# Fitting a helical minibinder to a YdhG-like domain

The site on this YdhG-like domain-containing protein poses a mixed chemical problem. Tyrosines and methionines offer greasy surfaces to cover, yet the tyrosine hydroxyls and surrounding lysines need water or polar partners. A binder must accommodate both.

Target sequence: MQDFKLNSSAKDVSSYIASCPVTVQEVLEKLRSTILKAAPEAEETISYKMPAFKYYGMLVYFAAYKNHIGFYATPTGHKEFEKELAPYKQGKGSVQFPLNQPLPFSLVAKIVKFRAQENLVNFQNKKKAKK

Starting minibinder, 92 residues: SEAEELEDMVEAEAQDIEYLVDWFGADAETVVKESSEPEMKRALSGIIVVLKLMREKLRSRLRGRFSRRLMRFMRRVLRLVERLIRRAQRLV

Co-folded model of the target and the binder:
Amino acid sequence: MQDFKLNSSAKDVSSYIASCPVTVQEVLEKLRSTILKAAPEAEETISYKMPAFKYYGMLVYFAAYKNHIGFYATPTGHKEFEKELAPYKQGKGSVQFPLNQPLPFSLVAKIVKFRAQENLVNFQNKKKAKK
Amino acid sequence: SEAEELEDMVEAEAQDIEYLVDWFGADAETVVKESSEPEMKRALSGIIVVLKLMREKLRSRLRGRFSRRLMRFMRRVLRLVERLIRRAQRLV
């Protein structure tokens, strides 16, 4: 069984999810849908062998592991929701969501919405400063 | 200008790589502690592939011409990526 999918040859997110164990495909599709509903104008692609979402720059990444889903939303995204993310194992801009419990989809939606607005505002500020 | 836009894009790209290296470093540690040896070697090999993609992106950008600040930053991130590759390779 393929339990660590950072070496996937998938060229799109649908193929990435299809290459994962059947037991996690529904959760991954819901995560994908949650991200796209929160940022409907985001571009969905594969970057660094994993699902990537872009909106005025990088937005979020996720990757499936044997026992968790890794989710990356940058240090500012994770700092903004520090209290809600405290129960999870974290890096500076990443978090692990264990597969043996429900994923916090409403929190994911909030993080994605924040990151999308942050990216848009940063883009607009850089455009104004360059005038 | 097109040059300023490229510099901004390359800087954002390098910043992402820096934080992704932190992510994959933590993943590598988890894999080593929690996996059987065959599972560990398969997972670390996958992480190494991803790190090598990041390494090549940074190497490609460093062949270009950017501000001294961005060039120094990219060289620092490249060293982090290369260190993690070497550590992971010793385990597979």
């Amino acid at each position: 069984m393929q339990d660590f999918k950072l070496n996937s040859s998938a060229k799109d997110v649908s193929s990435y999810i299809a290459s994962c164990p059947v037991t996690v495909q529904e959760v991954l599709e819901k995560l994908r849908s949650t991200i796209l509903k929160a940022a409907p104008e985001a571009e969905e692609t594969i970057s660094y062998k994993m699902p990537a979402f872009k909106y005025y720059g990088m937005l979020v990444y996720f990757a499936a592991y044997k026992n968790h889903i890794g989710f990356y939303a940058t240090p500012t995204g994770h700092k903004e929701f520090e209290k809600e993310l405290a129960p999870y194992k974290q890096g500076k801009g990443s978090v692990q969501f264990p597969l043996n419990q429900p994923l916090p989809f409403s929190l994911v939606a909030k993080i994605v919405k924040f990151r999308a607005q942050e990216n848009l505002v940063n883009f607009q500020n850089k455009k104004k400063a360059k005038k | 200008s097109e040059a300023e836009e490229l510099e901004d894009m390359v800087e954002a790209e390098a910043q992402d790589i820096e934080y992704l290296v932190d992510w994959f470093g933590a993943d590598a540690e988890t894999v080593v502690k929690e996996s059987s040896e065959p599972e560990m070697k398969r997972a670390l090999s996958g992480i190494i592939v991803v790190l090598k993609l990041m390494r090549e992106k940074l190497r490609s950008r460093l062949r270009g011409r950017f501000s001294r600040r961005l060039m120094r930053f990219m060289r620092r991130v490249l060293r982090l990526v290369e260190r993690l590759i070497r550590r992971a390779q010793r385990l597979v």

The binder's first helix lies across target strands bearing Tyr61 and Tyr72, while its second meets the target loop containing Tyr48 and Lys49. All structures and outcomes here are computed, and none has been checked by experiment. Each mutant is built on, and compared with, the current lead, which is initially the starting design.

## 1. Position 50

What does methionine in place of Val50, in the binder's second helix, do?

Result: The mutant ranks higher and becomes the current lead. Valine rests against target Leu6, Tyr48 and Lys49, whereas methionine brushes the target's Tyr48, Lys49, Met50 and Tyr65. A longer, flexible chain may suit this surface, though such light contacts explain little.

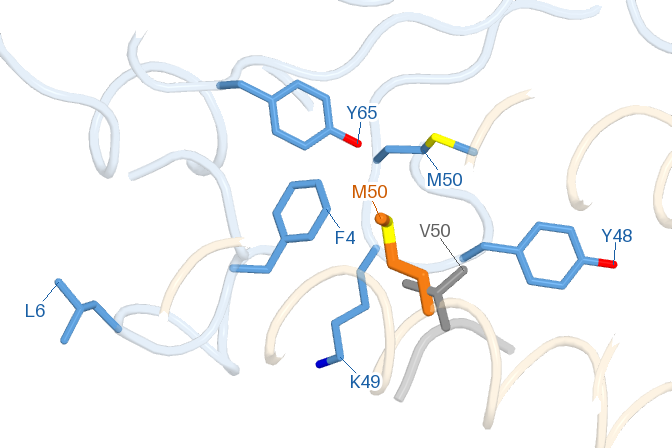
Methionine in place of Val50, with the old side chain gray, the new one orange, and target residues including Tyr48, Lys49 and Met50 blue. Only one of the repeated predictions is pictured each time, with dashes for its possible hydrogen bonds; a bond that most other predictions lack is treated as absent in the text.

## 2. Position 42

Does lysine in place of Arg42, in the second helix, matter?

Result: The ranking is about the same, so arginine stays. Contact with target Asp3 becomes fainter, but the positive charge beside that acid is preserved.

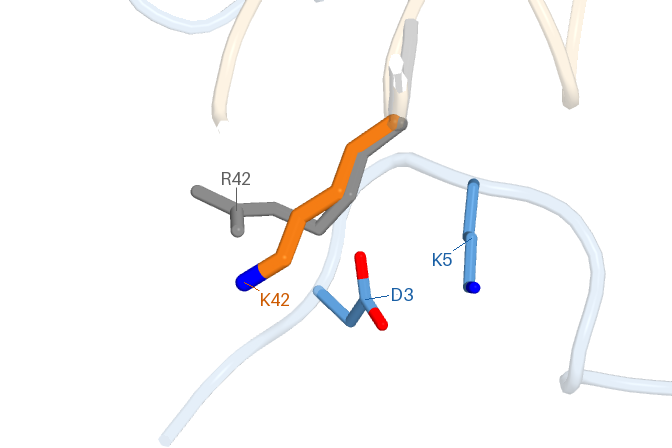
Lysine in place of Arg42, near target Asp3 and Lys5.

## 3. Position 19

How does methionine in place of Tyr19, in the first helix, fare?

Result: It gives a poorer predicted binder and is dropped. Both side chains lie against target Tyr72 and Pro75, but a flat aromatic ring probably fits these two rings better than a flexible chain does.

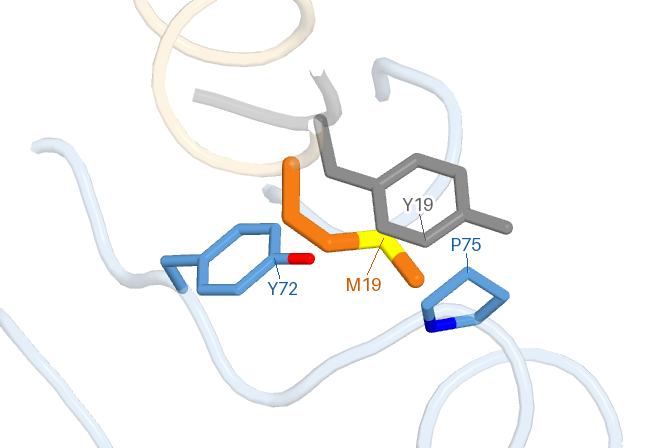
Methionine in place of Tyr19, beside target Tyr72 and Pro75.

## 4. Positions 22 and 26

What follows from glutamate in place of Asp22 and tyrosine in place of Ala26, both in the first helix?

Result: The pair ranks lower and is discarded. Glutamate keeps aspartate's hydrogen bond to the backbone of target Lys92. Tyrosine meets target Gln90 and Gly91, but the bond from alanine's backbone to target Gln96 disappears. That loss may matter, although neither mutation is tested alone.

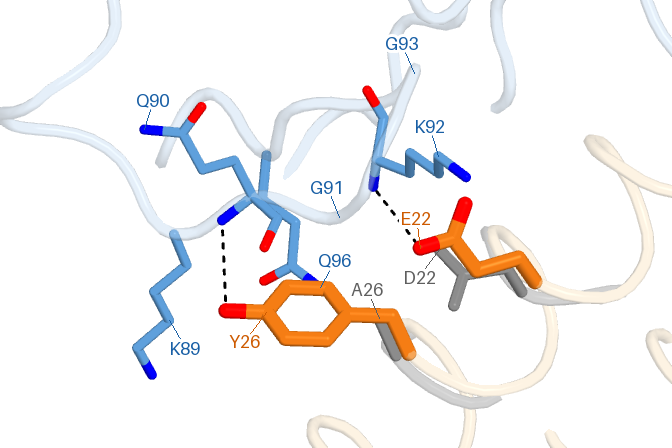
Glutamate in place of Asp22 and tyrosine in place of Ala26, with target Gln90, Gly91, Lys92 and Gln96.

## 5. Position 53

What happens with glutamine in place of Leu53, in the second helix?

Result: The mutant is predicted to bind more weakly, so leucine remains. Either residue contacts target Tyr48 and Lys49, and binder Tyr19 even gains contact with target Lys92. A polar amide presumably covers the tyrosine ring and lysine's hydrocarbon stem less favorably.

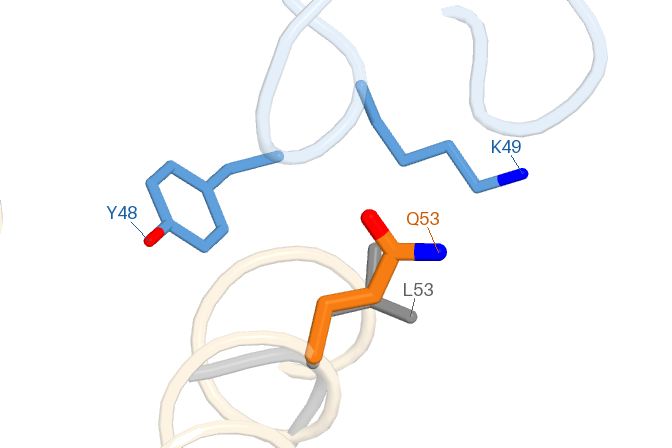
Glutamine in place of Leu53, beside target Tyr48 and Lys49.

## 6. Position 8

Does glutamate in place of Asp8, in the first helix, change the ranking?

Result: Hardly at all, and the current lead stands. Aspartate has no steady partner in the current lead, while the longer glutamate forms a salt bridge with target Lys126. Ion pairs at an interface's edge often add little because water competes for both charges.

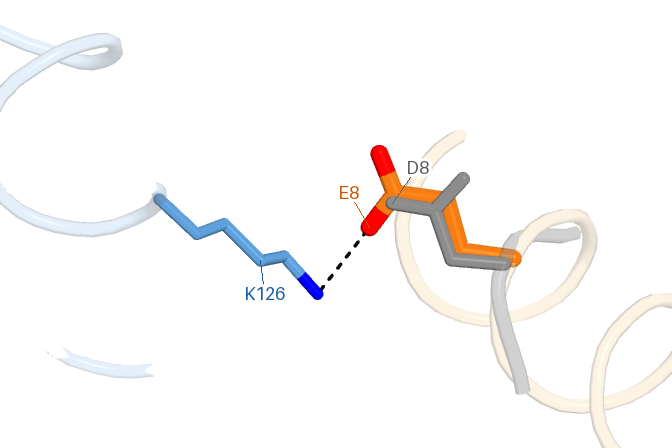
Glutamate in place of Asp8, near target Lys126.

## 7. Positions 8 and 39

What comes of proline in place of Asp8 together with leucine in place of Glu39, in the second helix?

Result: This mutant ranks far lower, and neither mutation is kept. Proline touches target Lys126 but lacks the backbone hydrogen that a helix normally uses. Leucine gives up glutamate's salt bridge to target Lys66 and only grazes target Asp3. Hydrogen bonds to target His68 and Gln96 also vanish elsewhere. Helix distortion is plausible, but the two effects cannot be separated.

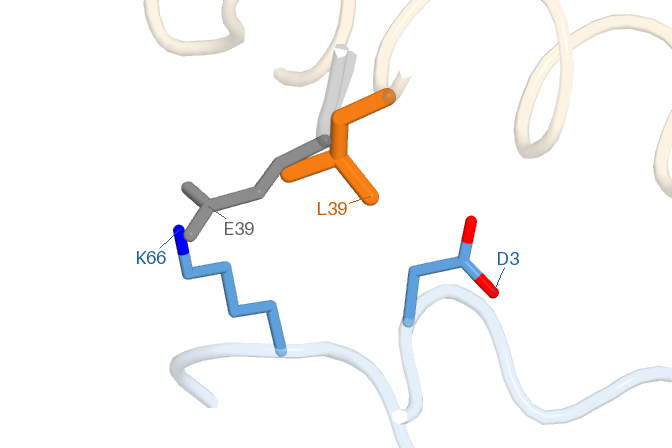
Leucine in place of Glu39, with target Asp3 and Lys66.

## 8. Position 5

How does histidine in place of Glu5, early in the first helix, compare?

Result: It ranks lower and is set aside. Glutamate only skims target Lys130, histidine has no lasting partner, and binder Ile47 gains contact with target Leu6. These small differences do not explain the decline.

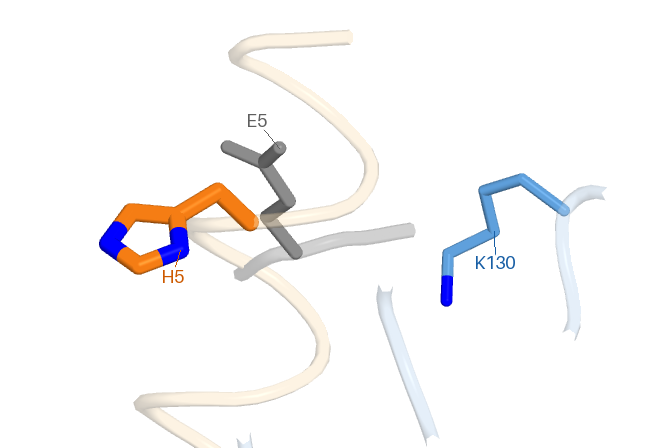
Histidine in place of Glu5, near target Lys130.

## 9. Position 23

What is the effect of valine in place of Trp23, in the first helix?

Result: Predicted binding is about level, and the current lead is retained. Tryptophan spans a broad target patch including Met50, Tyr61, Tyr72 and Ser94, while valine reaches only Tyr72 and Gly93. The binder shifts, losing hydrogen bonds to target Lys92 and Gln96 as its Tyr19 gains others to the backbone of target Ala73 and Thr74. These changes may offset one another.

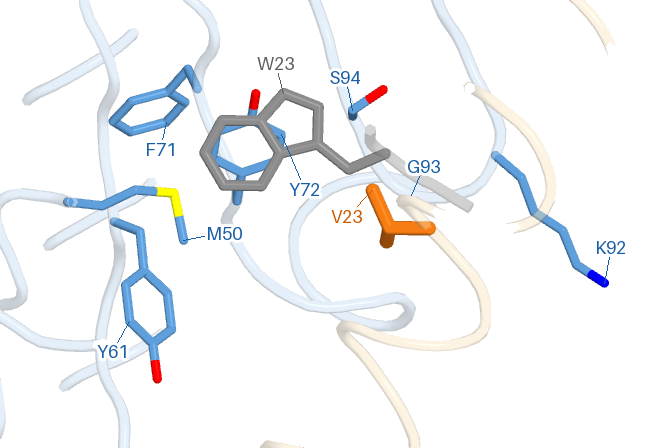
Valine in place of Trp23, with target Met50, Tyr61, Tyr72 and Gly93.

## 10. Positions 39 and 53

How does the binder respond to alanine in place of Glu39 and phenylalanine in place of Leu53?

Result: It ranks about the same, so neither is adopted. Alanine loses the salt bridge to target Lys66, while phenylalanine keeps leucine's contacts with target Tyr48 and Lys49. Either both mutations are tolerated or their effects cancel.

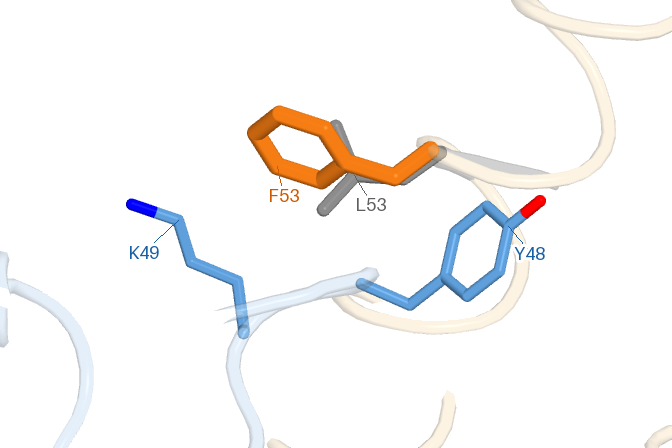
Phenylalanine in place of Leu53, beside target Tyr48 and Lys49.

## 11. Position 47

What does valine in place of Ile47, in the second helix, do?

Result: The mutant is a poorer predicted binder, and isoleucine stays. Isoleucine sits against target Tyr65, whereas valine, one carbon smaller, scarcely reaches that ring or target Leu6. Side-chain reach appears to matter here.

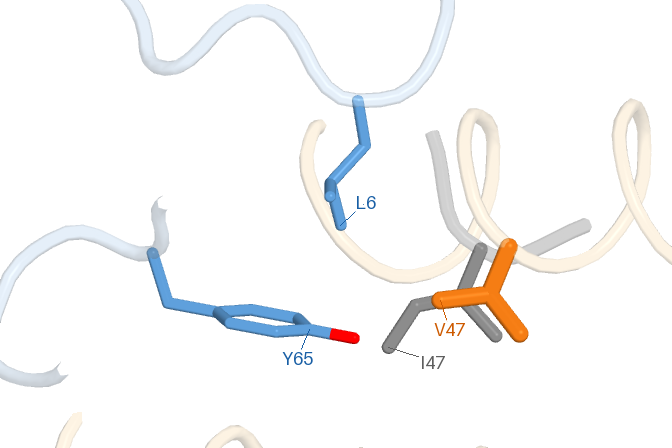
Valine in place of Ile47, near target Leu6 and Tyr65.

## 12. Position 54

Where does glutamine in place of Met54, in the second helix, rank?

Result: Far lower, so methionine is retained. Glutamine still contacts target Tyr48, but the binder shifts. Its Leu20 leaves target Tyr61 and Tyr72, and its Phe24 leaves target Met50. New contacts, including a salt bridge from binder Glu11 to target Lys126, apparently fail to compensate. Nonpolar contact with Tyr48 may help position both helices.

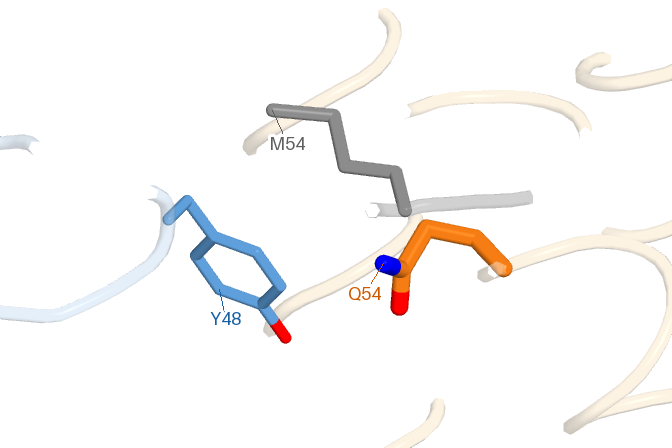
Glutamine in place of Met54, beside target Tyr48.

## 13. Positions 23 and 47

What happens with glycine in place of Trp23 and methionine in place of Ile47?

Result: The mutant is predicted to bind more tightly, and both mutations join binder Met50 in the current lead. Glycine gives up tryptophan's broad patch, just brushing target Tyr72 and Ser94. Methionine keeps the contact with target Tyr65 and adds target Leu6. Elsewhere, binder Asp16 gains a hydrogen bond to target Tyr61. Less bulk may let the first helix settle while methionine extends the second's reach, but neither mutation can take the credit alone.

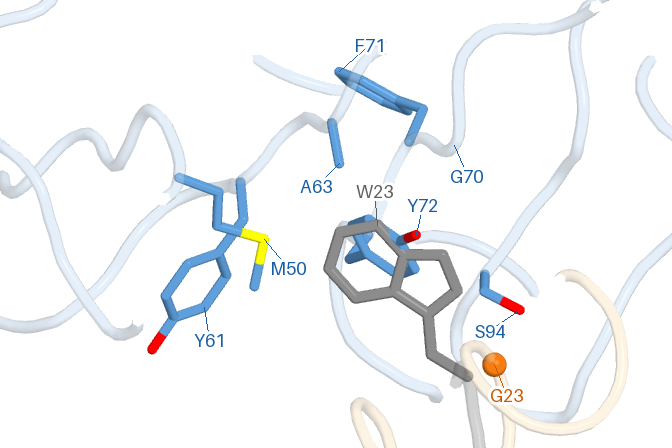
Glycine in place of Trp23, with target Met50, Tyr61, Tyr72 and Ser94.

## 14. Positions 5 and 39

What do arginine in place of Glu5 and aspartate in place of Glu39 do together?

Result: The ranking barely moves, and both glutamates stay. In the current lead, Glu5 forms a salt bridge with target Lys130, which arginine merely grazes. Aspartate preserves the bridge to target Lys66, while binder Met47 loses contact with target Leu6. The Lys130 bridge seems dispensable in this combination.

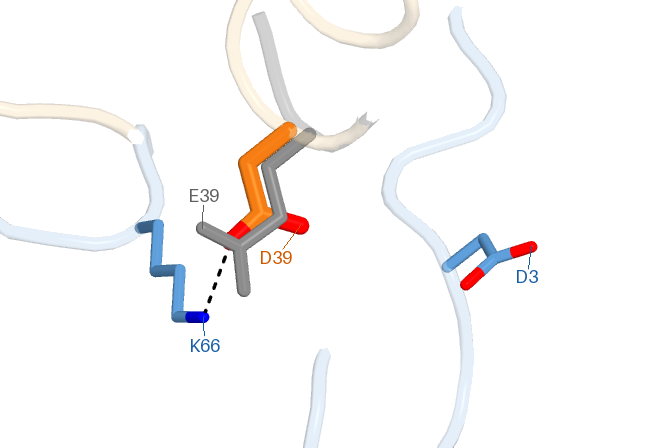
Aspartate in place of Glu39, with target Asp3 and Lys66.

## 15. Position 7

Does glutamine in place of Glu7, in the first helix, make a difference?

Result: The mutant is a comparable predicted binder and is not carried forward. Neither side chain has a steady contact with the target, which probably explains why removing the charge matters little.

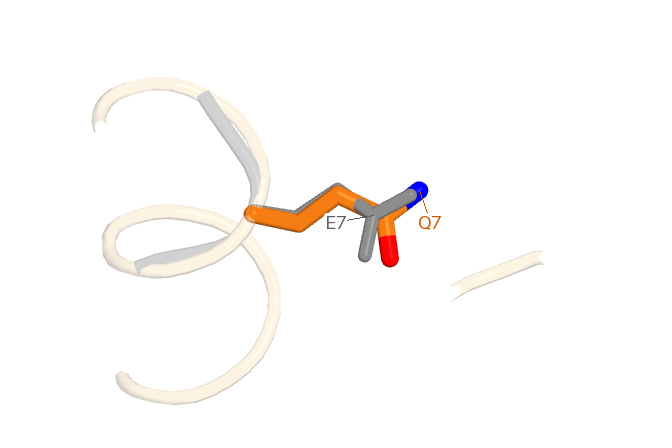
Glutamine in place of Glu7, with no target residue close enough to draw.

## 16. Positions 42 and 49

How does alanine in place of both Arg42 and Val49, in the second helix, fare?

Result: It ranks roughly level with the current lead, which stands. Arg42 has no steady partner in this lead, and its replacement lightly touches target Asp3, Phe4 and Lys5. Position 49 trades target Asn7 for target Lys49, and binder Met47 loses target Leu6. Neither original side chain appears essential.

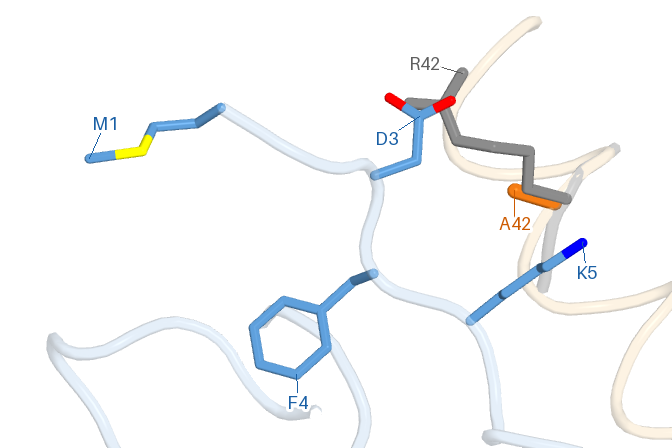
Alanine in place of Arg42, near target Met1, Asp3, Phe4 and Lys5.

## What this target wants

The best design overall is mutant 13, with glycine in place of Trp23 and methionine in place of both Ile47 and Val50. It ranks far higher than the start, and its interface is predicted with confidence.

Final sequence: SEAEELEDMVEAEAQDIEYLVDGFGADAETVVKESSEPEMKRALSGMIVMLKLMREKLRSRLRGRFSRRLMRFMRRVLRLVERLIRRAQRLV

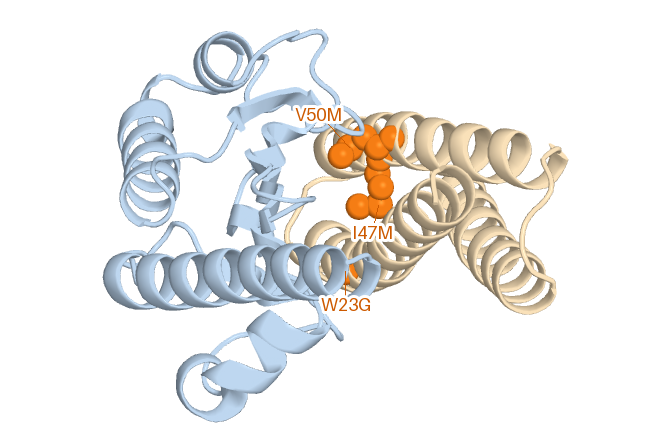
The final complex, with the target pale blue, the binder pale orange and side chains that differ from the start as orange spheres.

On the binder's second helix, the predictions favor nonpolar side chains with reach. Met47 covers target Leu6 and Tyr65, while binder Met50, Leu53 and Met54 gather around target Tyr48. They disfavor shortening position 47 or putting glutamine at 53 and especially 54.

On the first helix, they favor an aromatic ring at 19 against target Tyr72 and Pro75, alongside nonpolar binder Leu20 and Phe24. Position 23 can be small, despite tryptophan's extensive contacts. Binder Asp16, Asp22, Asp27 and Thr30, with the backbone of Ala26, supply modelled hydrogen bonds whose individual value is untested. Proline at 8 and tyrosine at 26 warrant caution, although each appears only in a double mutant.

At the edges, binder acids at 5, 8 and 39 pair with target lysines, but no mutation there raises the ranking, and histidine at 5 lowers it. Overall, the predictions favor well-fitted nonpolar contact with the target's tyrosines over sheer bulk or extra salt bridges.